# A minibinder against a DUF1569 domain-containing protein

The surface this binder covered was a short helical stretch of a DUF1569 domain-containing protein and the loop leading into it. It offered exposed aromatic and aliphatic side chains, with arginines at both ends.

The target sequence: MAERRTLSFATLDRVMPDVDQLLEGHETLGNWSLGQICNHLATGITGSVDGFPFRTPWIYRKTLGAVRRRRVFQTGRMATGVQLPSRFCPKPGLDARAEAEALRATLRYYAGYQEPLAMHPIFGELTRDEWSRLHAIHCAHHLSFVLPRGSGN

The starting design, a 65-residue helical minibinder: DEPKKFVDFAFKKAETLNSDEEILKFEIKFFAFAIKYPEYFASPDNKDKEYIKYFFKSMYEFLLQ

Modelled complex:
């Protein structure tokens, strides 16, 4: 059985070179296609600039949200098995190349945005450095389920 | 009162959680308790009590899977 990649991005500008390689041929281990993954990642990055349409309750953010925030930044990994409600999952059938270009544009939008960033719906207020680190962790988490075809052949 | 005491406990307990297992165990307790008192857990930036009930119940059921 193929295993999930060990993947990390030191900076966000390393994300699209990885996606571009995957576009030349890939297989997925998870339930989401590369197109769905790119759409999901772009949605999260857009949310850090434009704001999210929801927010978890304040008491949860200040207790368990803070614990989960601390753990993500200390480990550099997101917990496996965390499931999103279906309304936040990307639609099936998304075109991988189109969604990759949308993600590229979204990363450029994020890089050029110079005003204060939005509040994270679970983790609360994050600095830009924290948001960039979190986005890199989030990208690495989902892209680790996508294997480049022909790599090492 | 009971919700206030639980919230005070939750702030202290959160400082001690350092594994996925510990976090999950306490989250189940948190949401099980919060379902009983959704009005208390409403906040100024999230005053929709029906959404808060829905969120707590959904998270509780999700964590039990």
């Amino acid at each position: 059985m193929a295993e999930r990649r060990t993947l990390s991005f030191a900076t966000l500008d390393r994300v699209m070179p990885d996606v571009d390689q995957l576009l030349e041929g890939h297989e997925t281990l998870g339930n989401w296609s590369l197109g769905q993954i790119c759409n999901h990642l772009a949605t999260g990055i857009t949310g850090s600039v434009d704001g999210f349409p929801f927010r978890t309750p304040w008491i949860y953010r200040k207790t368990l949200g803070a614990v989960r925030r601390r753990r993500v930044f200390q480990t550099g990994r997101m917990a496996t098995g965390v499931q999103l409600p279906s309304r936040f999952c990307p639609k099936p059938g998304l075109d991988a190349r189109a969604e990759a270009e949308a993600l590229r544009a979204t990363l450029r939008y994020y890089a050029g945005y110079q005003e204060p960033l939005a509040m994270h719906p679970i983790f609360g207020e994050l600095t830009r450095d924290e948001w960039s680190r979190l986005h890199a962790i989030h990208c690495a988490h989902h892209l680790s389920f996508v294997l480049p075809r022909g790599s090492g052949n | 009162d009971e919700p206030k005491k639980f919230v005070d406990f939750a702030f202290k307990k959160a400082e001690t959680l350092n594994s996925d297992e510990e976090i999950l165990k306490f989250e189940i307790k948190f949401f099980a308790f919060a379902i009983k008192y959704p009005e208390y857990f409403a906040s100024p930036d999230n005053k929709d009590k029906e959404y808060i009930k829905y969120f707590f119940k959904s998270m509780y059921e999700f964590l039990l899977q």

Every structure and outcome here was predicted by computation, and none was measured. A script chose the mutations, and each variant was built on and compared with the incumbent, the best design up to that point.

At the outset, the binder's first two helices lay along the target's helix, from Ile59 to Arg71, while its fourth helix covered the target's Thr56 and Pro57.

## The hydrophobic face

The first variant, F11I, underperformed the starting design in silico. Phe11, on the binder's first helix, had rested against the target's Lys62 and Thr63. The smaller, branched isoleucine met Ile59 and Lys62 instead, and a hydrogen bond from the binder's Tyr54 to the target's Arg87 disappeared.

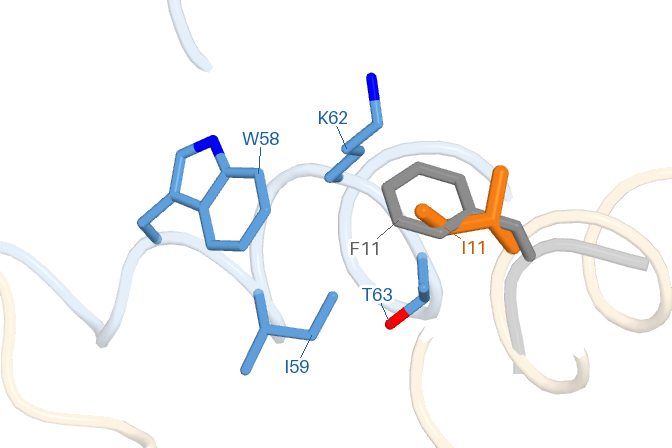
F11I beside the target's Trp58, Ile59, Lys62 and Thr63, with the old side chain gray, the new one orange and target residues blue. Only one of the repeated predictions is pictured each time, with dashes for its possible hydrogen bonds; some don't hold up in repeat predictions, and the text doesn't count them.

With I23L, F30W and F55Y together, computed binding fell sharply. On the binder's second helix, Ile23 had touched the target's Val67, Arg68 and Arg71, and Phe30 its Ile59, Tyr60 and Leu64. The binder's Phe55 had covered the target's Thr56 and Pro57. No reliable complex emerged. Larger rings may have crowded the interface, but no single mutation could be blamed.

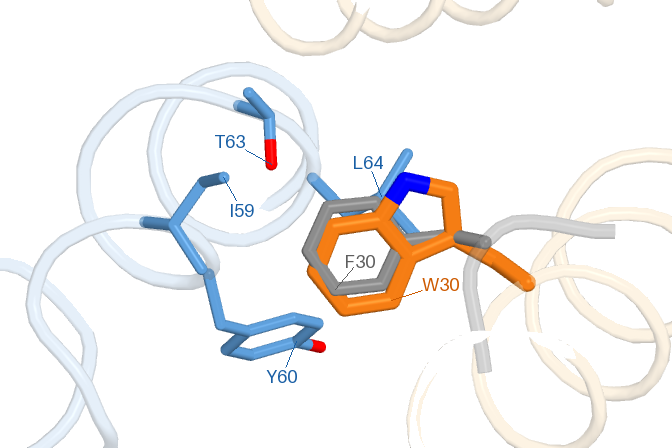
F30W with the target's Ile59, Tyr60, Thr63 and Leu64.

L17Y, F31L and F55M also underperformed badly in silico, leaving the binder's placement uncertain. Its loop residue Leu17 had lain against the target's Val67, while its Phe31 and Phe55 had met Tyr60 and the Thr56–Pro57 stretch, respectively. Losing flat rings from those surfaces was one possible cause, and added bulk in the loop another.

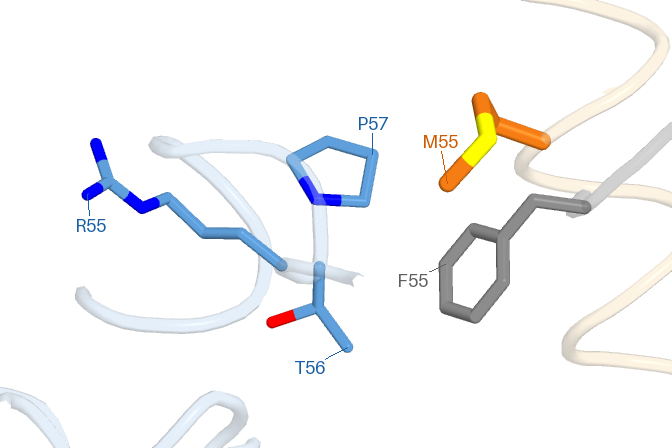
F55M near the target's Arg55, Thr56 and Pro57.

## The two ends of the target helix

E15K left computed binding about level, so the starting design remained the incumbent. Glu15, on the binder's first helix, had only grazed the target's Arg70, and lysine found no lasting partner. Charge probably mattered little at so peripheral a position.

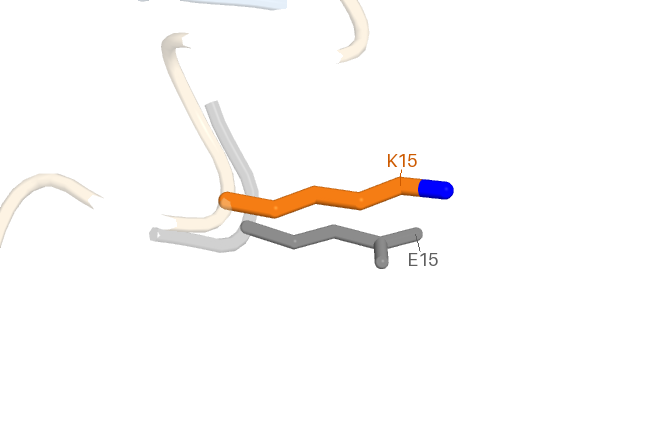
E15K, with no target residue near enough to be drawn.

Combining E15K with K47E and I52V raised computed binding, and all three were carried forward. The binder's loop residue Lys47 had made no stable contact, whereas glutamate settled against the target's Pro57 and Trp58 and hydrogen-bonded to the Trp58 backbone. The binder's Val52 kept isoleucine's contact with Pro57, and its Lys15 merely brushed Arg70.

Elsewhere, the binder's Phe11 gained the target's Trp58 and Ile59, while polar links to the target's Arg55 and Arg87 were lost. A carboxylate is well suited to accepting a hydrogen bond from an exposed backbone amide, which made K47E a plausible contributor, though it was not isolated.

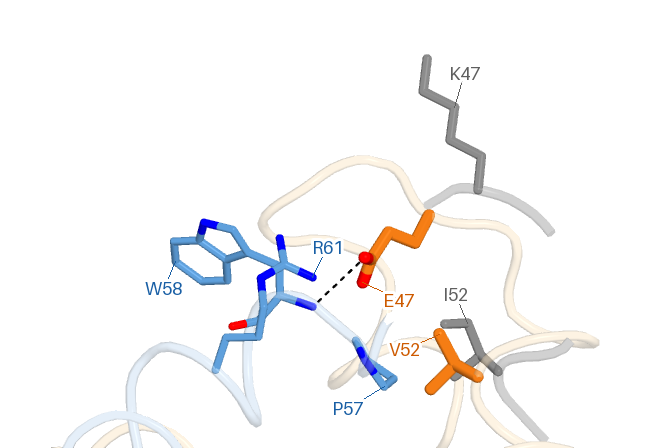
K47E and I52V with the target's Pro57, Trp58 and Arg61, the old binder laid onto the new pose.

## Around the target's Tyr60 and Leu64

E27I sent computed binding far down. Glu27, on the binder's second helix, had hydrogen-bonded to the target's Tyr60, leaned on Leu64 and formed a salt bridge with Arg68. Isoleucine could supply neither polar interaction, and its branched bulk may have fitted poorly. The prediction gave no dependable arrangement.

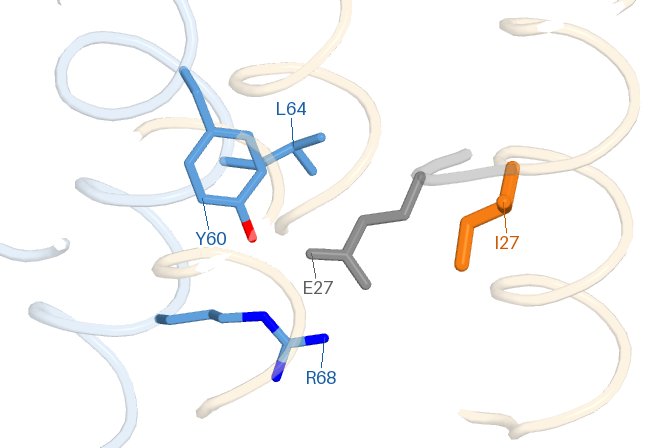
E27I near the target's Tyr60, Leu64 and Arg68, the variant laid onto the earlier design's pose.

The variant carrying F26M, F30H and V52F underperformed by a wide margin in silico, and the binder shifted. Its Met26 still touched the target's Leu64, but His30 lost Tyr60, and Phe52 spread beyond Pro57 onto Thr56 and Tyr60. The binder's Phe31 also left Tyr60, and its Glu47 no longer lay against Trp58. A more polar ring in the hydrophobic center, or extra bulk beside it, could have caused the movement.

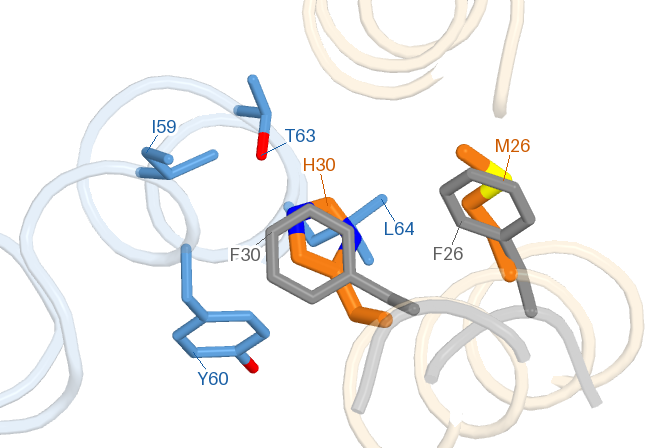
F30H and F26M with the target's Ile59, Tyr60, Thr63 and Leu64.

F26W alone produced a steep drop in computed binding. Both phenylalanine and tryptophan at this second-helix position touched the target's Leu64, so the contacts did not explain it. The larger ring may have strained the binder's own core.

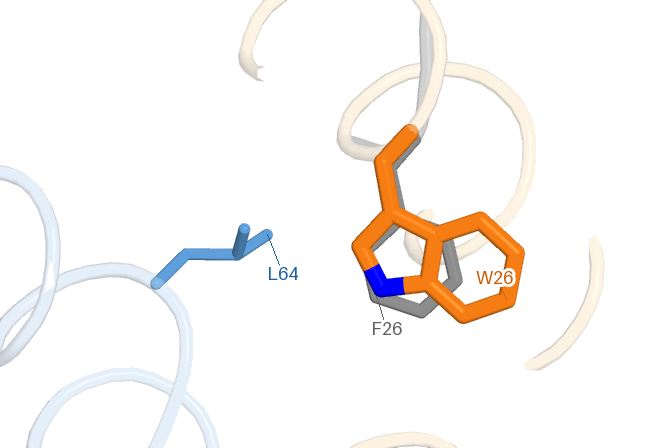
F26W beside the target's Leu64.

A14Y with E27D heavily underperformed the incumbent in silico and yielded no convincing complex. The binder's Ala14 had sat against the target's Thr63, perhaps leaving little room for tyrosine. Aspartate kept the charge of the binder's Glu27 but had less reach toward the target's Tyr60 and Arg68. Either mutation might have been responsible.

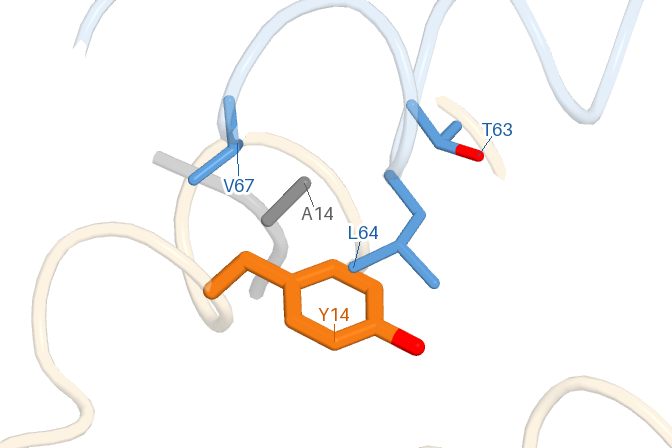
A14Y near the target's Thr63, Leu64 and Val67.

Computed binding also plunged with E27Y, and the binder could not be placed with confidence. Tyrosine removed the charge that had paired with the target's Arg68 and introduced a bulky ring where glutamate had met Tyr60 and Leu64. As with isoleucine, a large, mostly nonpolar group seemed unsuitable here.

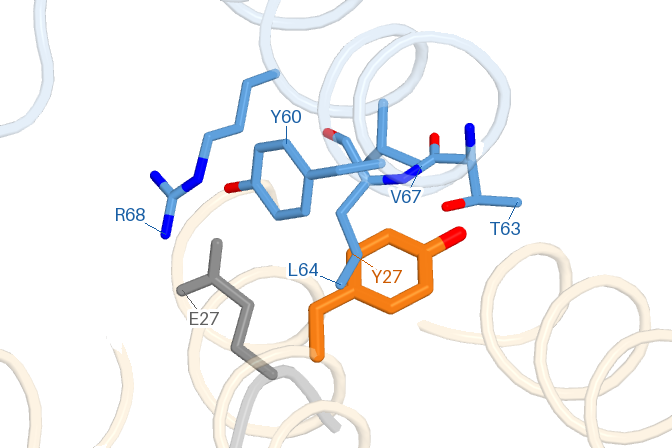
E27Y among the target's Tyr60, Thr63, Leu64, Val67 and Arg68, the variant laid onto the earlier design's pose.

E27S with F31Q underperformed in silico, though less severely. The binder's Ser27 still touched the target's Leu64 but gave up the polar links to Tyr60 and Arg68. Its Gln31 lost the contact that phenylalanine had made with Tyr60. The binder's Phe55 now reached that tyrosine, evidently without making up the difference.

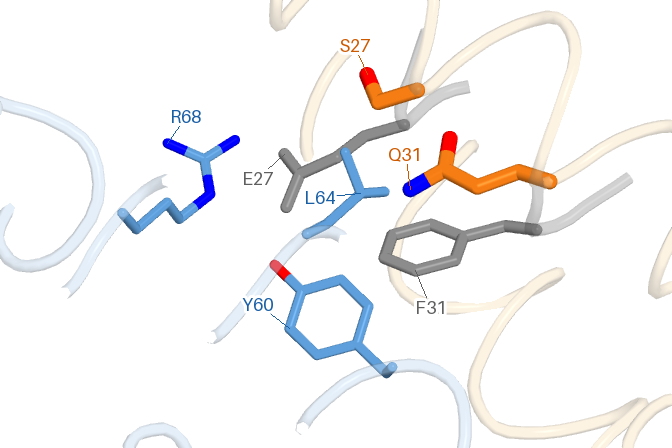
E27S and F31Q with the target's Tyr60, Leu64 and Arg68.

## The loops and their neighbors

V7Y with E47K lowered computed binding greatly. On the binder's first helix, tyrosine met the target's Ile59 just as valine had. Restoring lysine to the binder's loop, however, erased the contacts with the target's Pro57 and Trp58, including the backbone hydrogen bond, although links to Arg55 returned. This supported a role for the binder's Glu47 without clearing V7Y.

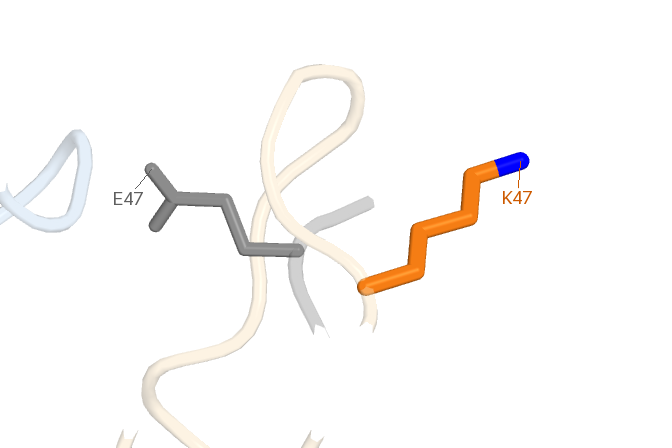
E47K, the old binder laid onto the new pose, with no target residue close enough to be drawn.

D20Y with F30W fell far short of the incumbent in silico, and no trustworthy complex was predicted. The binder's Asp20, early in its second helix, had formed a salt bridge with the target's Arg71, which tyrosine could not reproduce. Tryptophan again enlarged the ring facing the target's Ile59, Tyr60 and Leu64. Their separate effects remained unknown.

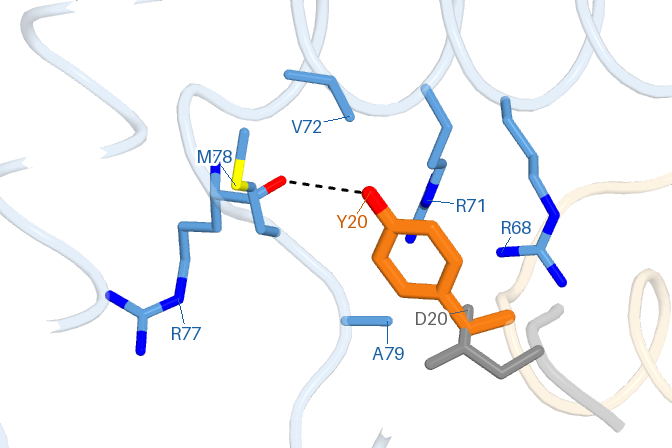
D20Y near the target's Arg68, Arg71, Val72, Arg77, Met78 and Ala79.

Under L17I, N18Y and F26N, computed binding went down steeply and the docking became uncertain. The binder's Leu17 and Asn18 had hydrogen-bonded to the target's Arg70 and Arg71, largely through backbone atoms, so a reshaped loop could have disturbed those links. Asparagine also replaced the binder's hydrophobic Phe26 against the target's Leu64, a likely mismatch.

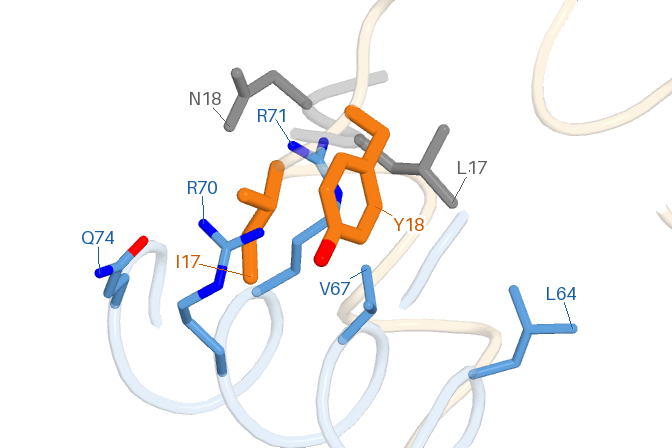
N18Y and L17I near the target's Leu64, Val67, Arg70, Arg71 and Gln74, the variant laid onto the earlier design's pose.

## The central patch and its rim

F11I, now made in the design carrying E15K, K47E and I52V, outperformed the incumbent in silico and was kept. Phenylalanine had spanned the target's Trp58, Ile59, Lys62 and Thr63, while isoleucine retained just Trp58 and Lys62. The binder's Phe26 and Phe30 gained Thr63, and its Phe31 gained Leu64. In exchange, the target's Tyr60 lost its hydrogen bond to the binder's Glu27 and its contact with Phe30.

The smaller side chain may have let the second helix settle differently. Since the same mutation had lowered computed binding in the starting design, its value apparently depended on the rest of the binder.

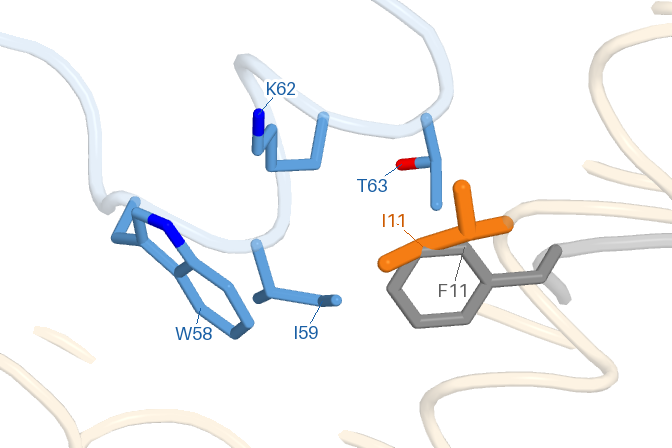
F11I with the target's Trp58, Ile59, Lys62 and Thr63.

E27S on its own roughly matched the new incumbent in silico and was not adopted. Serine gave up the salt bridge to the target's Arg68 and only skimmed Leu64, while the binder's Asp45 gained a salt bridge to the target's Arg61. The Arg68 pairing thus looked dispensable in this background. Isoleucine and tyrosine may have suffered partly from their bulk, although they had been tried when glutamate still bonded to Tyr60.

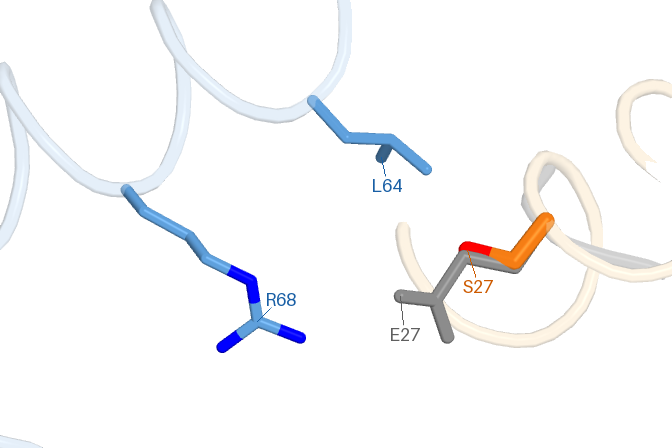
E27S beside the target's Leu64 and Arg68.

Computed binding went up with A34V and M59E, and both were carried forward. Neither alanine nor valine at position 34, on the binder's second helix, made lasting contact with the target. On its fourth helix, Met59 had rested against the target's Tyr60, which glutamate hardly reached. The contacts offered no explanation. Better internal packing or added negative charge near a basic surface might have helped.

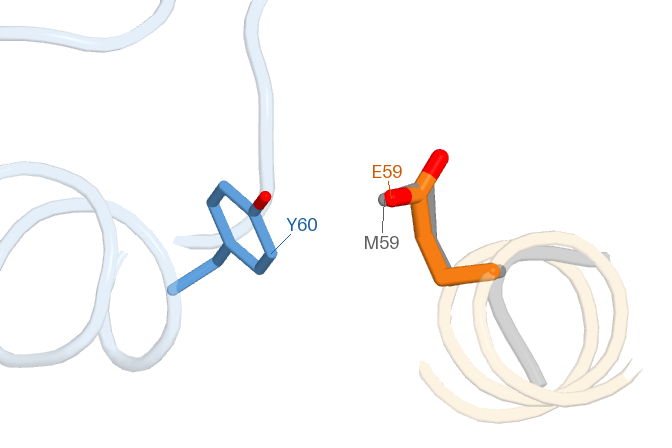
M59E near the target's Tyr60.

N18E made no appreciable difference to computed binding and was not kept. By then the binder's Asn18 only brushed the target's Arg70 and Arg71, and glutamate made just a glancing contact with Arg71. Simply placing an acid near arginines did not produce a salt bridge.

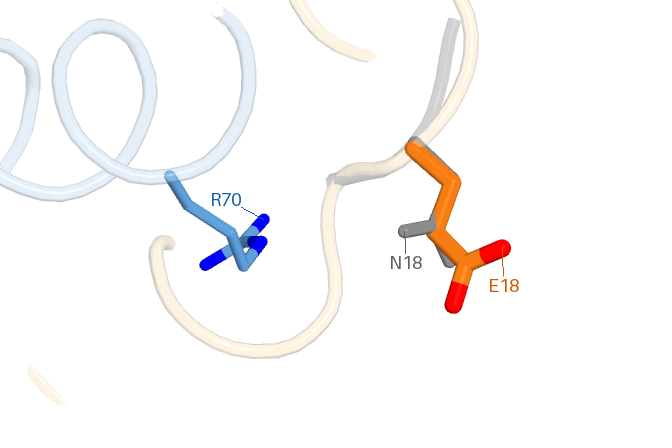
N18E near the target's Arg70.

## What the target favored

The best design carried F11I, E15K, A34V, K47E, I52V and M59E. It far outperformed the starting design in silico, with a confidently predicted interface.

Its sequence: DEPKKFVDFAIKKAKTLNSDEEILKFEIKFFAFVIKYPEYFASPDNEDKEYVKYFFKSEYEFLLQ

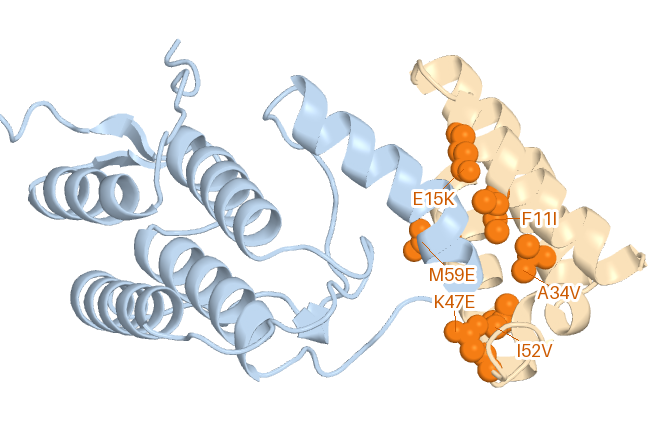
The whole final complex, with the target pale blue, the binder pale orange and side chains that differ from the start as orange spheres.

The predictions favored a closely fitted hydrophobic face. The binder's Phe26, Phe30 and Phe31 together covered the target's Ile59, Tyr60, Thr63 and Leu64, while its Phe55 and Phe56 lay over Pro57 and Tyr60. Compact aliphatic residues completed the face: the binder's Val7, Ile11, Ala14, Leu17, Ile23 and Val52. Isoleucine at 11 was preferred only after other mutations were in place.

Around that face, the models favored acids with definite partners. The binder's Glu47 met the target's Trp58 backbone, and its Asp20, Glu27 and Asp45 paired with Arg71, Arg68 and Arg61, respectively. Serine could stand in at binder position 27 in a later background, and positions 15 and 18 tolerated changes of charge.

The clearest things to avoid were tryptophan at binder position 26 and isoleucine or tyrosine at 27. Replacing the central phenylalanines with polar residues, or enlarging binder positions 14, 30 or 52, also accompanied lower computed binding, though only in combinations that left the individual causes open.